Client: A phenylalanine in one of the target's loops stands out at this site. The target is a LysM domain-containing protein from Halobacteriovorax: MRNRQESTKLNILKLLIVICITLPSFGDEIKSFLDVAKKHVGEYEVIKSNSRFCDSGTLAFLNSSKPKDGLRIGQTIFFGPFSKEKQIEKTSDGCKSTSRYKFENNKVTQFSEIIECPKKFKKLEAKSTQVLSFSDEQVSYHSVESKIKCIFKRKKGGN

The starting design is a 64-residue minibinder: DEEAIELAVKRYPGLDAKIANIVFNQFGEEIPELSDAPAKTPEELRKYVIKYLIKNGYLEPEEQ

The predicted pose of the binder on its target:
């Protein structure tokens, strides 16, 4: 009662606060993921892998002043540019590809597809699903179609 | 055959890294050079992908 009757404005404010807390996902999913990713920037070593494709290297933003431009691990694993919307891009070799992302607090999933290429590529079509997860001082990478899985651990003193 | 592949790799120096990554991510299990291969640079990844595309008929070795 006291909180209920004396605080009609306070009860409305509590409801608004709960709504705000429960609705931060609008436009915030990318920011929430990037905030976690920023804490994980640094040097990493492979501690578990089923492929030599996984190699020790730097986790870094492609452009530190524009985190949405993307992330890399080493020189061969790339995510981005990040967007909630499906993107269609014509690449320098004339192929058309799509990409879209699913964001969670500590994980991003990239869905990519080559949907059309110039004649010289003989109807090349391909798809890729990549997952990047953060946990403590570790980064987990999974390439679904190629079945590559890597676990990276942050190097000591490599801050 | 091997010589033709190496010529095609030289001819396609600008295979887009995004395209190469998508191909690698789908077909990497089928590319023996990549199961234990040290594709540690974008150039090495591109080379293996181009070889795969030629071997599997997605790319002609000497086509313009």
């Amino acid at each position: 009662m006291r909180n209920r009757q004396e605080s009609t404005k306070l009860n409305i404010l509590k409801l608004l606060i709960v709504i705000c807390i429960t609705l931060p996902s609008f436009g915030d999913e990318i920011k929430s993921f990037l905030d976690v990713a920023k804490k994980h920037v640094g040097e990493y070593e492979v501690i578990k892998s089923n492929s030599r494709f996984c190699d020790s290297g730097t986790l870094a933003f492609l452009n530190s002043s524009k985190p949405k431009d993307g992330l890399r691990i080493g020189q061969t694993i790339f995510f981005g540019p990040f967007s909630k919307e499906k993107q269609i891009e014509k690449t320098s070799d004339g192929c058309k590809s799509t990409s879209r992302y699913k964001f969670e607090n500590n994980k991003v999933t990239q869905f990519s597809e080559i949907i059309e290429c110039p004649k010289k590529f003989k109807k090349l079509e391909a798809k890729s699903t990549q997952v990047l997860s953060f946990s403590d001082e570790q980064v987990s990478y999974h390439s679904v179609e190629s079945k590559i899985k890597c676990i990276f651990k942050r190097k000591k003193g490599g801050n | 055959d091997e010589e033709a592949i190496e010529l095609a790799v030289k001819r396609y120096p600008g295979l887009d890294a995004k395209i190469a990554n998508i191909v690698f991510n789908q077909f990497g299990e089928e590319i023996p050079e990549l199961s234990d291969a040290p594709a540690k640079t974008p150039e090495e990844l591109r080379k293996y992908v181009i070889k795969y595309l030629i071997k599997n008929g997605y790319l002609e070795p000497e086509e313009q």

Consultant: That is target Phe53, which meets Phe24 on the binder's second helix. All structures and binding effects here are model predictions, and experiments might show otherwise. Each trial edits the best binder so far, the reference, and is compared with it.

Client: What does Asp16Ser/Asn21Arg/Glu29Asn do?

Consultant: Binder loop residue Asp16 touches target Thr91, Ser92 and Asp93. On the second helix, Asn21 grazes target Thr76 and Phe78, and Glu29 forms a salt bridge with target Lys147. The trial is predicted to be helpful and becomes the reference. Ser16 hydrogen-bonds to Thr91 and Asp93, Arg21 lies against Phe78, and the bridge goes. Removing a negative charge beside Asp93 may help, though no edit is isolated.

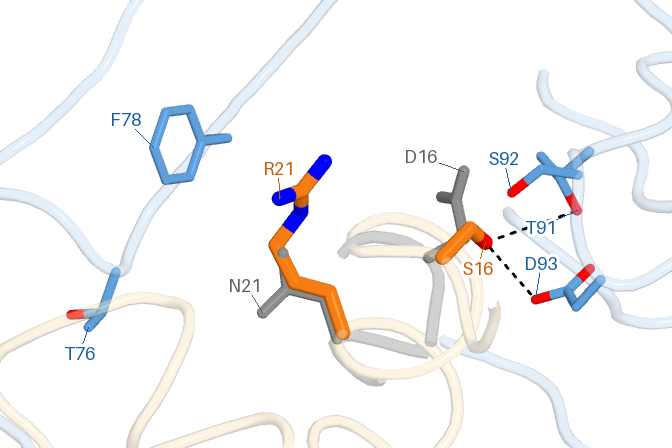
Asp16Ser and Asn21Arg near target Phe78, Thr91 and Asp93, with old side chains gray, new ones orange and target residues blue. Dashes in these pictures mark polar contacts in a single prediction; the text goes by what most predictions agree on, which may be fewer bonds.

Client: And Tyr12Asn/Phe27Asn/Pro42Asn?

Consultant: Binder Tyr12 rests on target Lys120, Phe27 skims target Glu125 and Ala126, and Pro42, in the third helix, sits near target Gln75. Predicted binding is reduced. Asn42 reaches target Phe78, but neither other asparagine holds a contact, so losing the aromatic rings may matter.

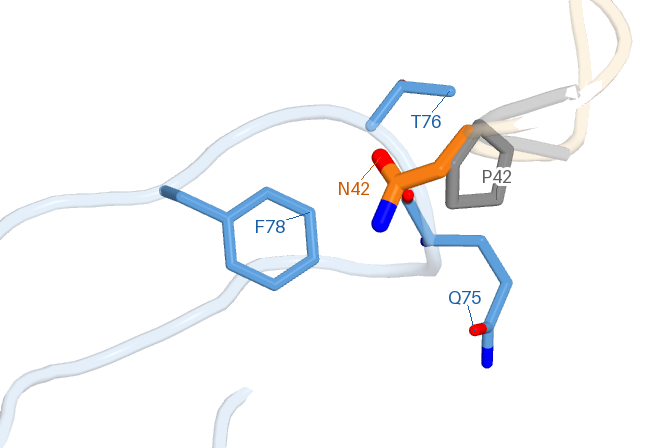
Pro42Asn with target Gln75, Thr76 and Phe78.

Client: How about Asn25Phe/Ala37Asn/Lys40Tyr?

Consultant: Binder Asn25 hydrogen-bonds to target Ser128 and Gln130. In a binder loop, Ala37 brushes target Arg52 and Lys40 pairs with target Asp55. This combination is predicted to be harmful. Both new rings reach target Phe53, but that probably fails to repay the lost hydrogen bonds and salt bridge.

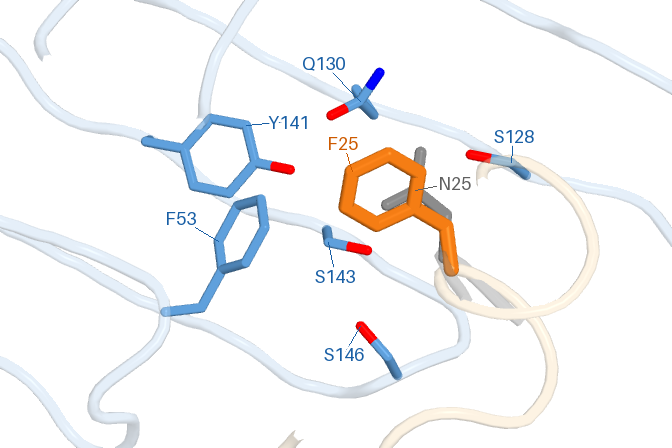
Asn25Phe with target Phe53, Ser128 and Gln130.

Client: What happens with Ile19Leu/Thr41Glu/Glu60Pro?

Consultant: Binder Ile19 nestles against target Cys95 and Ile114, Thr41 grazes target Gln75 and Thr76, and Glu60 pairs with target Lys122. The edits are predicted to be severely damaging, leaving no reliable binding arrangement. Altered branching at 19 or the lost charge pair could be responsible.

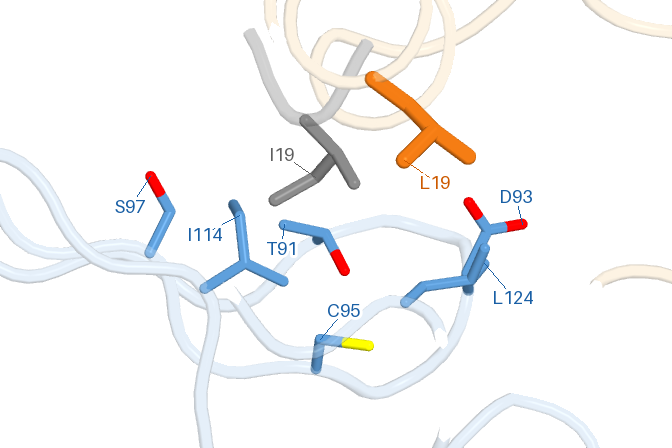
Ile19Leu with target Cys95 and Ile114.

Client: What about Gln26Glu/Lys40Asn/Glu60Lys?

Consultant: Binder Gln26 contacts target Ala126, Glu145 and the Lys127 backbone, while Lys40 and Glu60 make their salt bridges. Predicted binding is sharply reduced, and the binder cannot be placed with confidence. Repulsion is plausible, with Glu26 near target Glu145 and Lys60 near target Lys122.

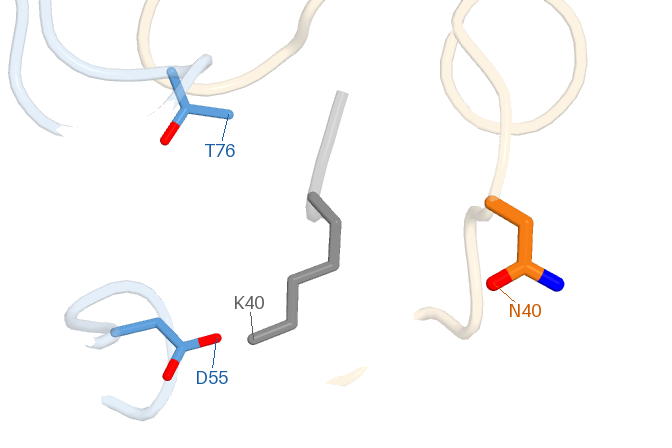
Lys40Asn laid onto the earlier design's pose, with target Asp55 and Thr76.

Client: And Gly14Tyr/Ala39His?

Consultant: These binder loop residues only brush the target, Gly14 at Asp93 and Ala39 at Thr76. The pair is predicted to be neutral, so the reference stays. Tyr14 lies against target Asp93 and Lys120, while His39 remains peripheral. There seems to be room here, but added contact brings no clear gain.

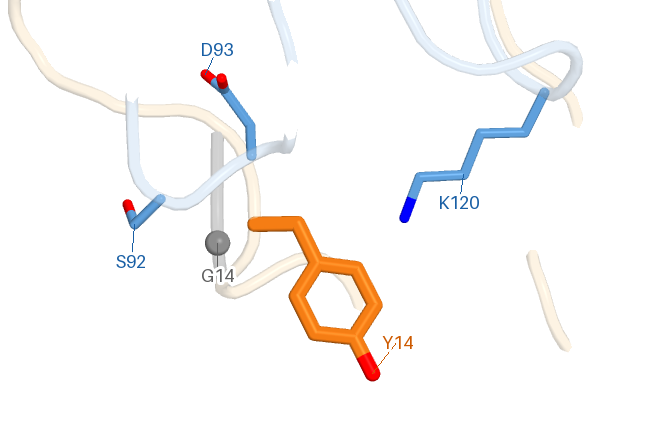
Gly14Tyr with target Ser92, Asp93 and Lys120.

Client: How does Ile19Val/Ile22Glu/Leu59Tyr fare?

Consultant: Binder Ile19 and Ile22 flank target Ile114, with Ile22 also touching target Ser112, Ala126 and Lys127. Binder Leu59 rests on target Lys120 and Phe121. The trial is predicted to be strongly deleterious. No dependable complex emerges, perhaps because a charge enters a largely nonpolar patch as its neighbour shrinks.

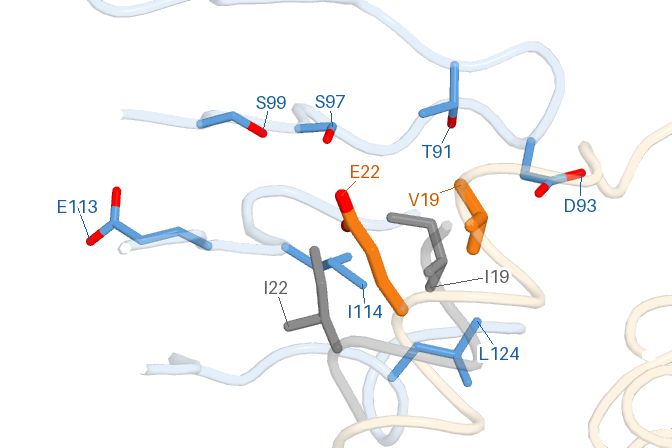
Ile22Glu and Ile19Val around target Ile114.

Client: What of Gly14Ser/Ile19Met/Val23Leu?

Consultant: Binder Gly14 is near target Asp93, Ile19 meets target Cys95 and Ile114, and Val23 touches target Leu124. These edits are predicted to be harmful. Met19 reaches further, to target Phe121, and Leu23 keeps its partner, but binder Ser16 loses target Thr91. The longer side chains may nudge that loop away.

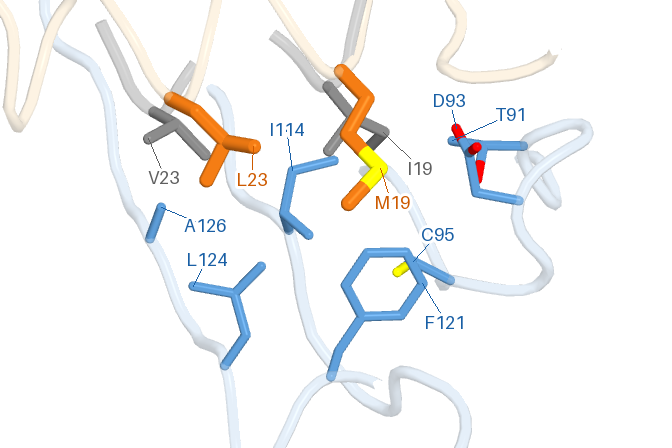
Ile19Met and Val23Leu with target Ile114, Phe121 and Leu124.

Client: And Leu15Phe/Phe27Trp/Ala39Asp?

Consultant: Binder Leu15 leans on target Phe121, while Phe27 and Ala39 make only glancing contact. Predicted binding is greatly reduced, with no trustworthy placement. The bulkier rings might crowd the interface or the binder's own fold, but the contacts do not settle it.

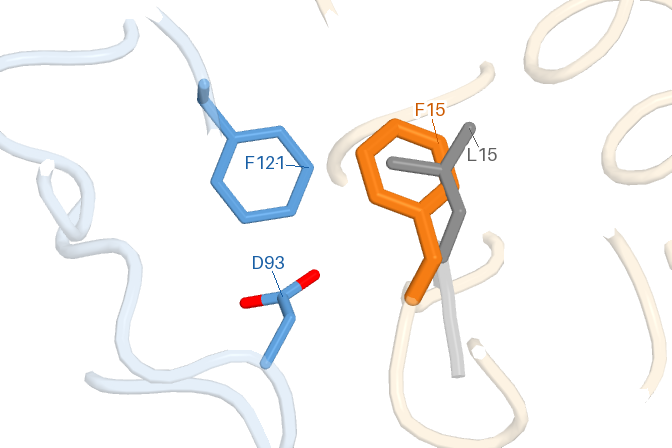
Leu15Phe with target Asp93 and Phe121.

Client: What does Tyr12Phe/Ile22Ser/Ala39Lys do?

Consultant: Binder Tyr12 lies on target Lys120, Ile22 covers the patch around target Ile114, and Ala39 skims target Thr76. The set is predicted to be highly damaging, and the binding arrangement becomes uncertain. Serine, like glutamate earlier, would strip nonpolar packing from position 22, making it a likely suspect.

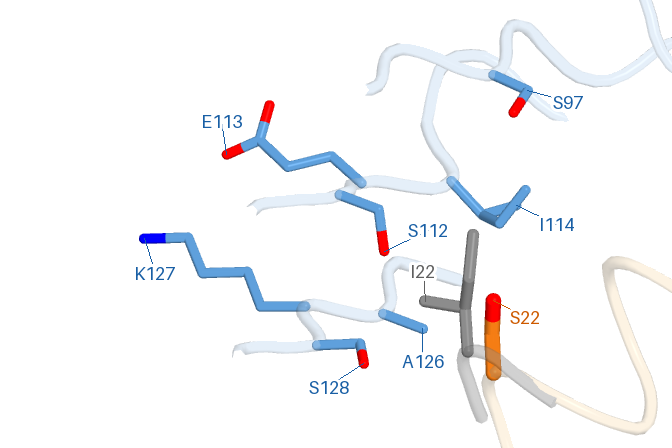
Ile22Ser with target Ser112, Ile114 and Ala126.

Client: How about Tyr12Met/Asn25Asp?

Consultant: Binder Tyr12 touches target Lys120, and Asn25 bonds to target Ser128 and Gln130 and, through its backbone, to target Ser143 and Ser146. This pair is predicted to be very harmful; no convincing complex forms. Aspartate keeps asparagine's shape but adds charge and loses its side-chain hydrogen-bond donor. Losing the tyrosine may also contribute.

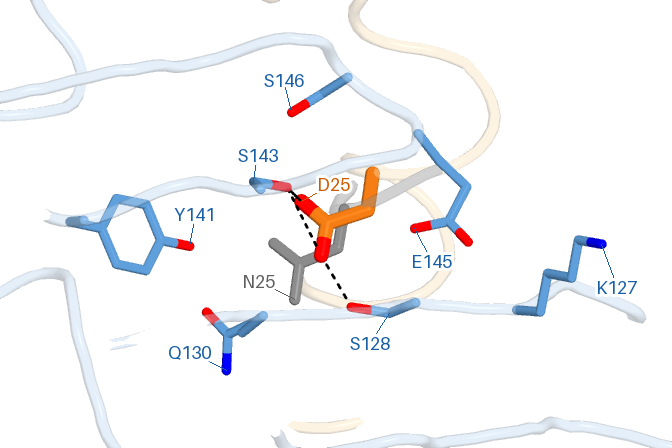
Asn25Asp with target Ser128, Gln130 and Ser143.

Client: And Leu15Ile/Arg21Pro/Phe24Val?

Consultant: Binder Leu15 meets target Phe121, Arg21 meets target Phe78, and Phe24 spans target Phe53 and Ile148. Predicted binding is reduced by a wide margin. Ile15 keeps Phe121, but Pro21 holds no contact and Val24 loses Ile148. Proline may also distort the second helix, which carries much of the interface.

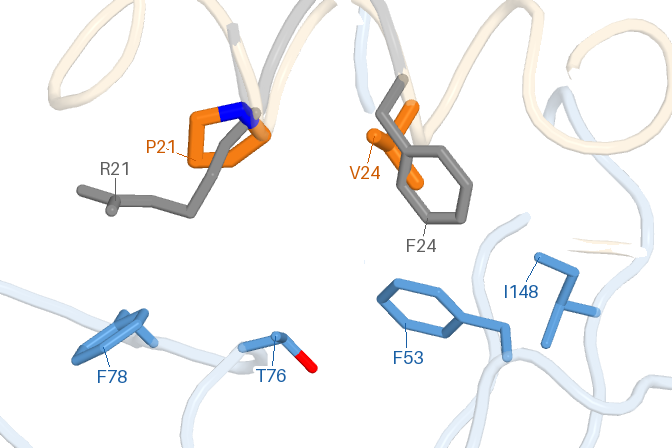
Phe24Val and Arg21Pro with target Phe53, Phe78 and Ile148.

Client: What happens with Gln26His/Gly28Ala/Pro32Ile?

Consultant: All lie in the binder's second helix. Gln26 touches target Ala126, Lys127 and Glu145, Gly28 grazes target Ser146, and Pro32 has no steady partner. The trial is predicted to be advantageous, and all three edits carry forward. His26 keeps the hydrogen bond to the Lys127 backbone and adds packing there, while Ile32 reaches target Arg52. Replacing glycine and proline may also steady the helix.

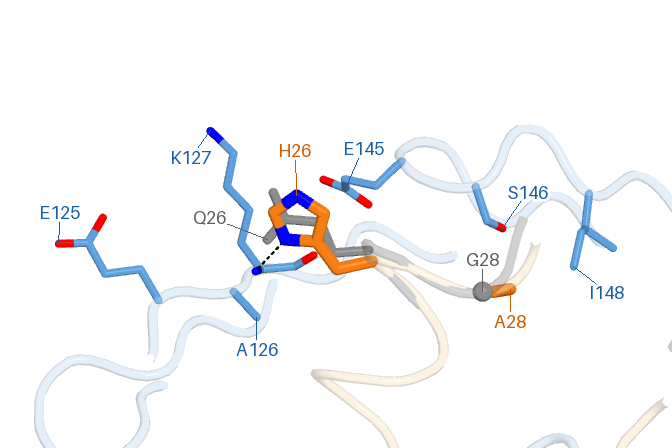
Gln26His and Gly28Ala with target Ala126, Lys127, Glu145 and Ser146.

Client: What about Ile19Val/Asp36Glu/Pro42Gln?

Consultant: Binder Ile19 now touches target Asp93, Cys95 and Ile114, Asp36 forms a salt bridge with target Arg52, and Pro42 brushes target Gln75. The edits are predicted to be severely deleterious, with no credible placement. Every trial replacing Ile19 has fared worse, suggesting a shape-specific fit, although other edits always accompany it.

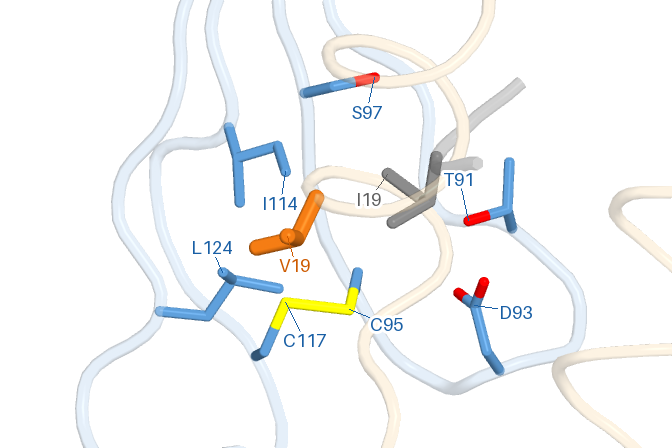
Ile19Val laid onto the earlier design's pose, with target Asp93, Cys95 and Ile114.

Client: And Leu15Ile/Ala39Pro?

Consultant: Binder Leu15 rests on target Phe121, and Ala39 skims target Thr76. Predicted binding is improved, making this the reference. Ile15 only grazes Phe121, but Pro39 and neighbouring binder Pro38 both settle against target Phe53. Proline may stiffen the loop in a useful shape. Leu15Ile's earlier poor showing could therefore reflect its companion edits.

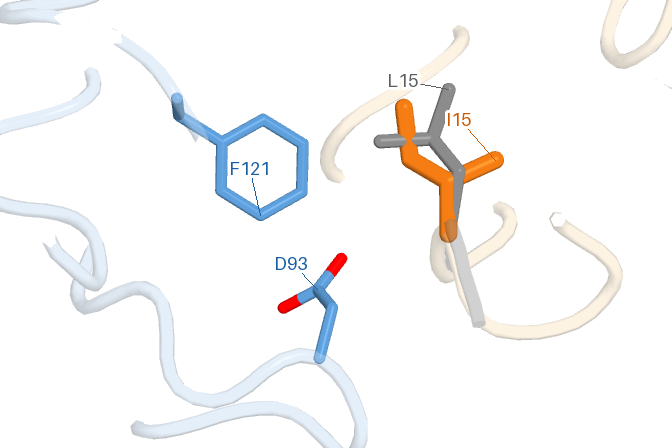
Leu15Ile with target Asp93 and Phe121.

Client: How does Lys40Asn/Pro42His fare?

Consultant: Binder Lys40 now only brushes target Asp55, Gln75 and Thr76, and Pro42 skims Gln75. The pair is predicted to be damaging. Asn40 stays peripheral and His42 has no steady partner. Further away, binder Lys18 and Asn25 lose hydrogen bonds to target Ser99 and Gln130 respectively, so the binder may shift as a whole.

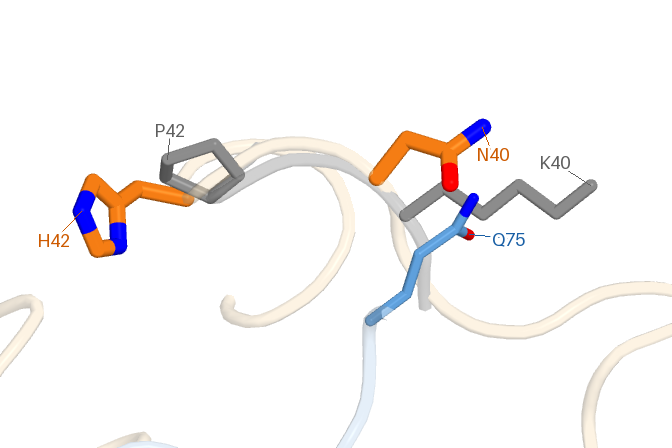
Lys40Asn and Pro42His near target Gln75, with the old binder laid onto the new pose.

Client: What does Phe24Ala/Asp36Arg do?

Consultant: Binder Phe24 lies against target Phe53, and Asp36 pairs with target Arg52. This trial is predicted to be deleterious. Both replacements scarcely reach those partners, and binder Pro38 loses both too. Removing a ring and bringing like charges together probably loosens this edge.

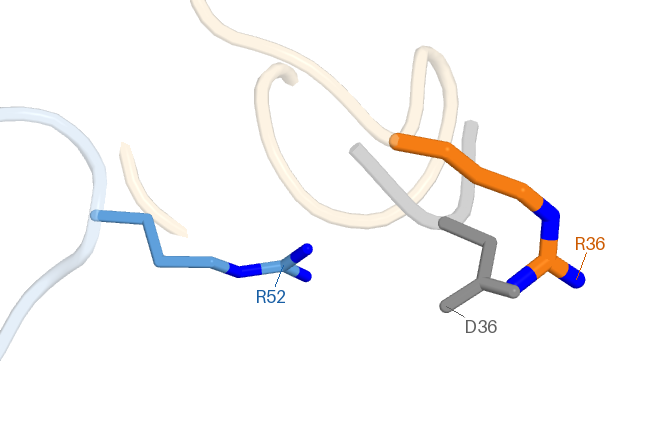
Asp36Arg with target Arg52.

Client: Which design is best overall?

Consultant: The one carrying Leu15Ile/Asp16Ser/Asn21Arg/Gln26His/Gly28Ala/Glu29Asn/Pro32Ile/Ala39Pro. Its predicted binding is greatly improved over the start, with a confidently modelled interface: DEEAIELAVKRYPGISAKIARIVFNHFANEIIELSDAPPKTPEELRKYVIKYLIKNGYLEPEEQ

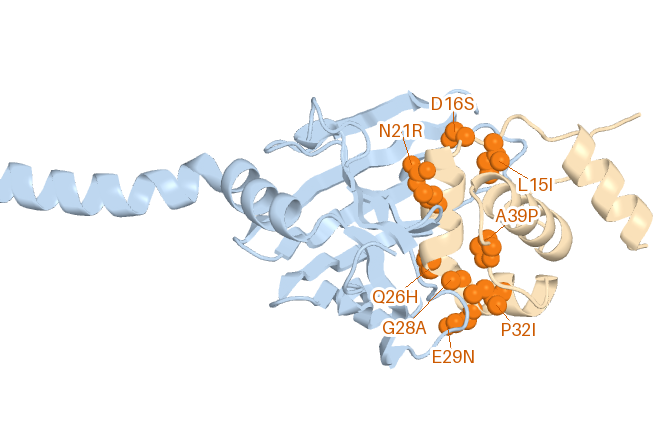
The final complex, target pale blue and binder pale orange, with side chains that differ from the start as orange spheres.

Client: So what does this target want from a binder?

Consultant: The predictions favor an intact second helix, with isoleucines at binder positions 19 and 22 around target Ile114, valine at 23 on target Leu124, and a neutral amide at 25 bonding to target Ser128 and Gln130. Histidine at binder 26 suits target Lys127, and arginine at 21 suits target Phe78.

Target Phe53 is best served by binder Phe24 and prolines at 38 and 39, with binder Asp36 pairing with target Arg52. Across the site, the predictions favor a small hydrogen-bonding residue at binder 16 beside target Asp93, and retaining binder Tyr12 on target Lys120, binder Lys18 by target Glu89, and binder Glu60 by target Lys122.

They disfavor reshaping binder position 19, polar residues at 22, small ones at 24, proline at 21, and like charges facing each other. Because every trial combines edits, each of these preferences remains an inference.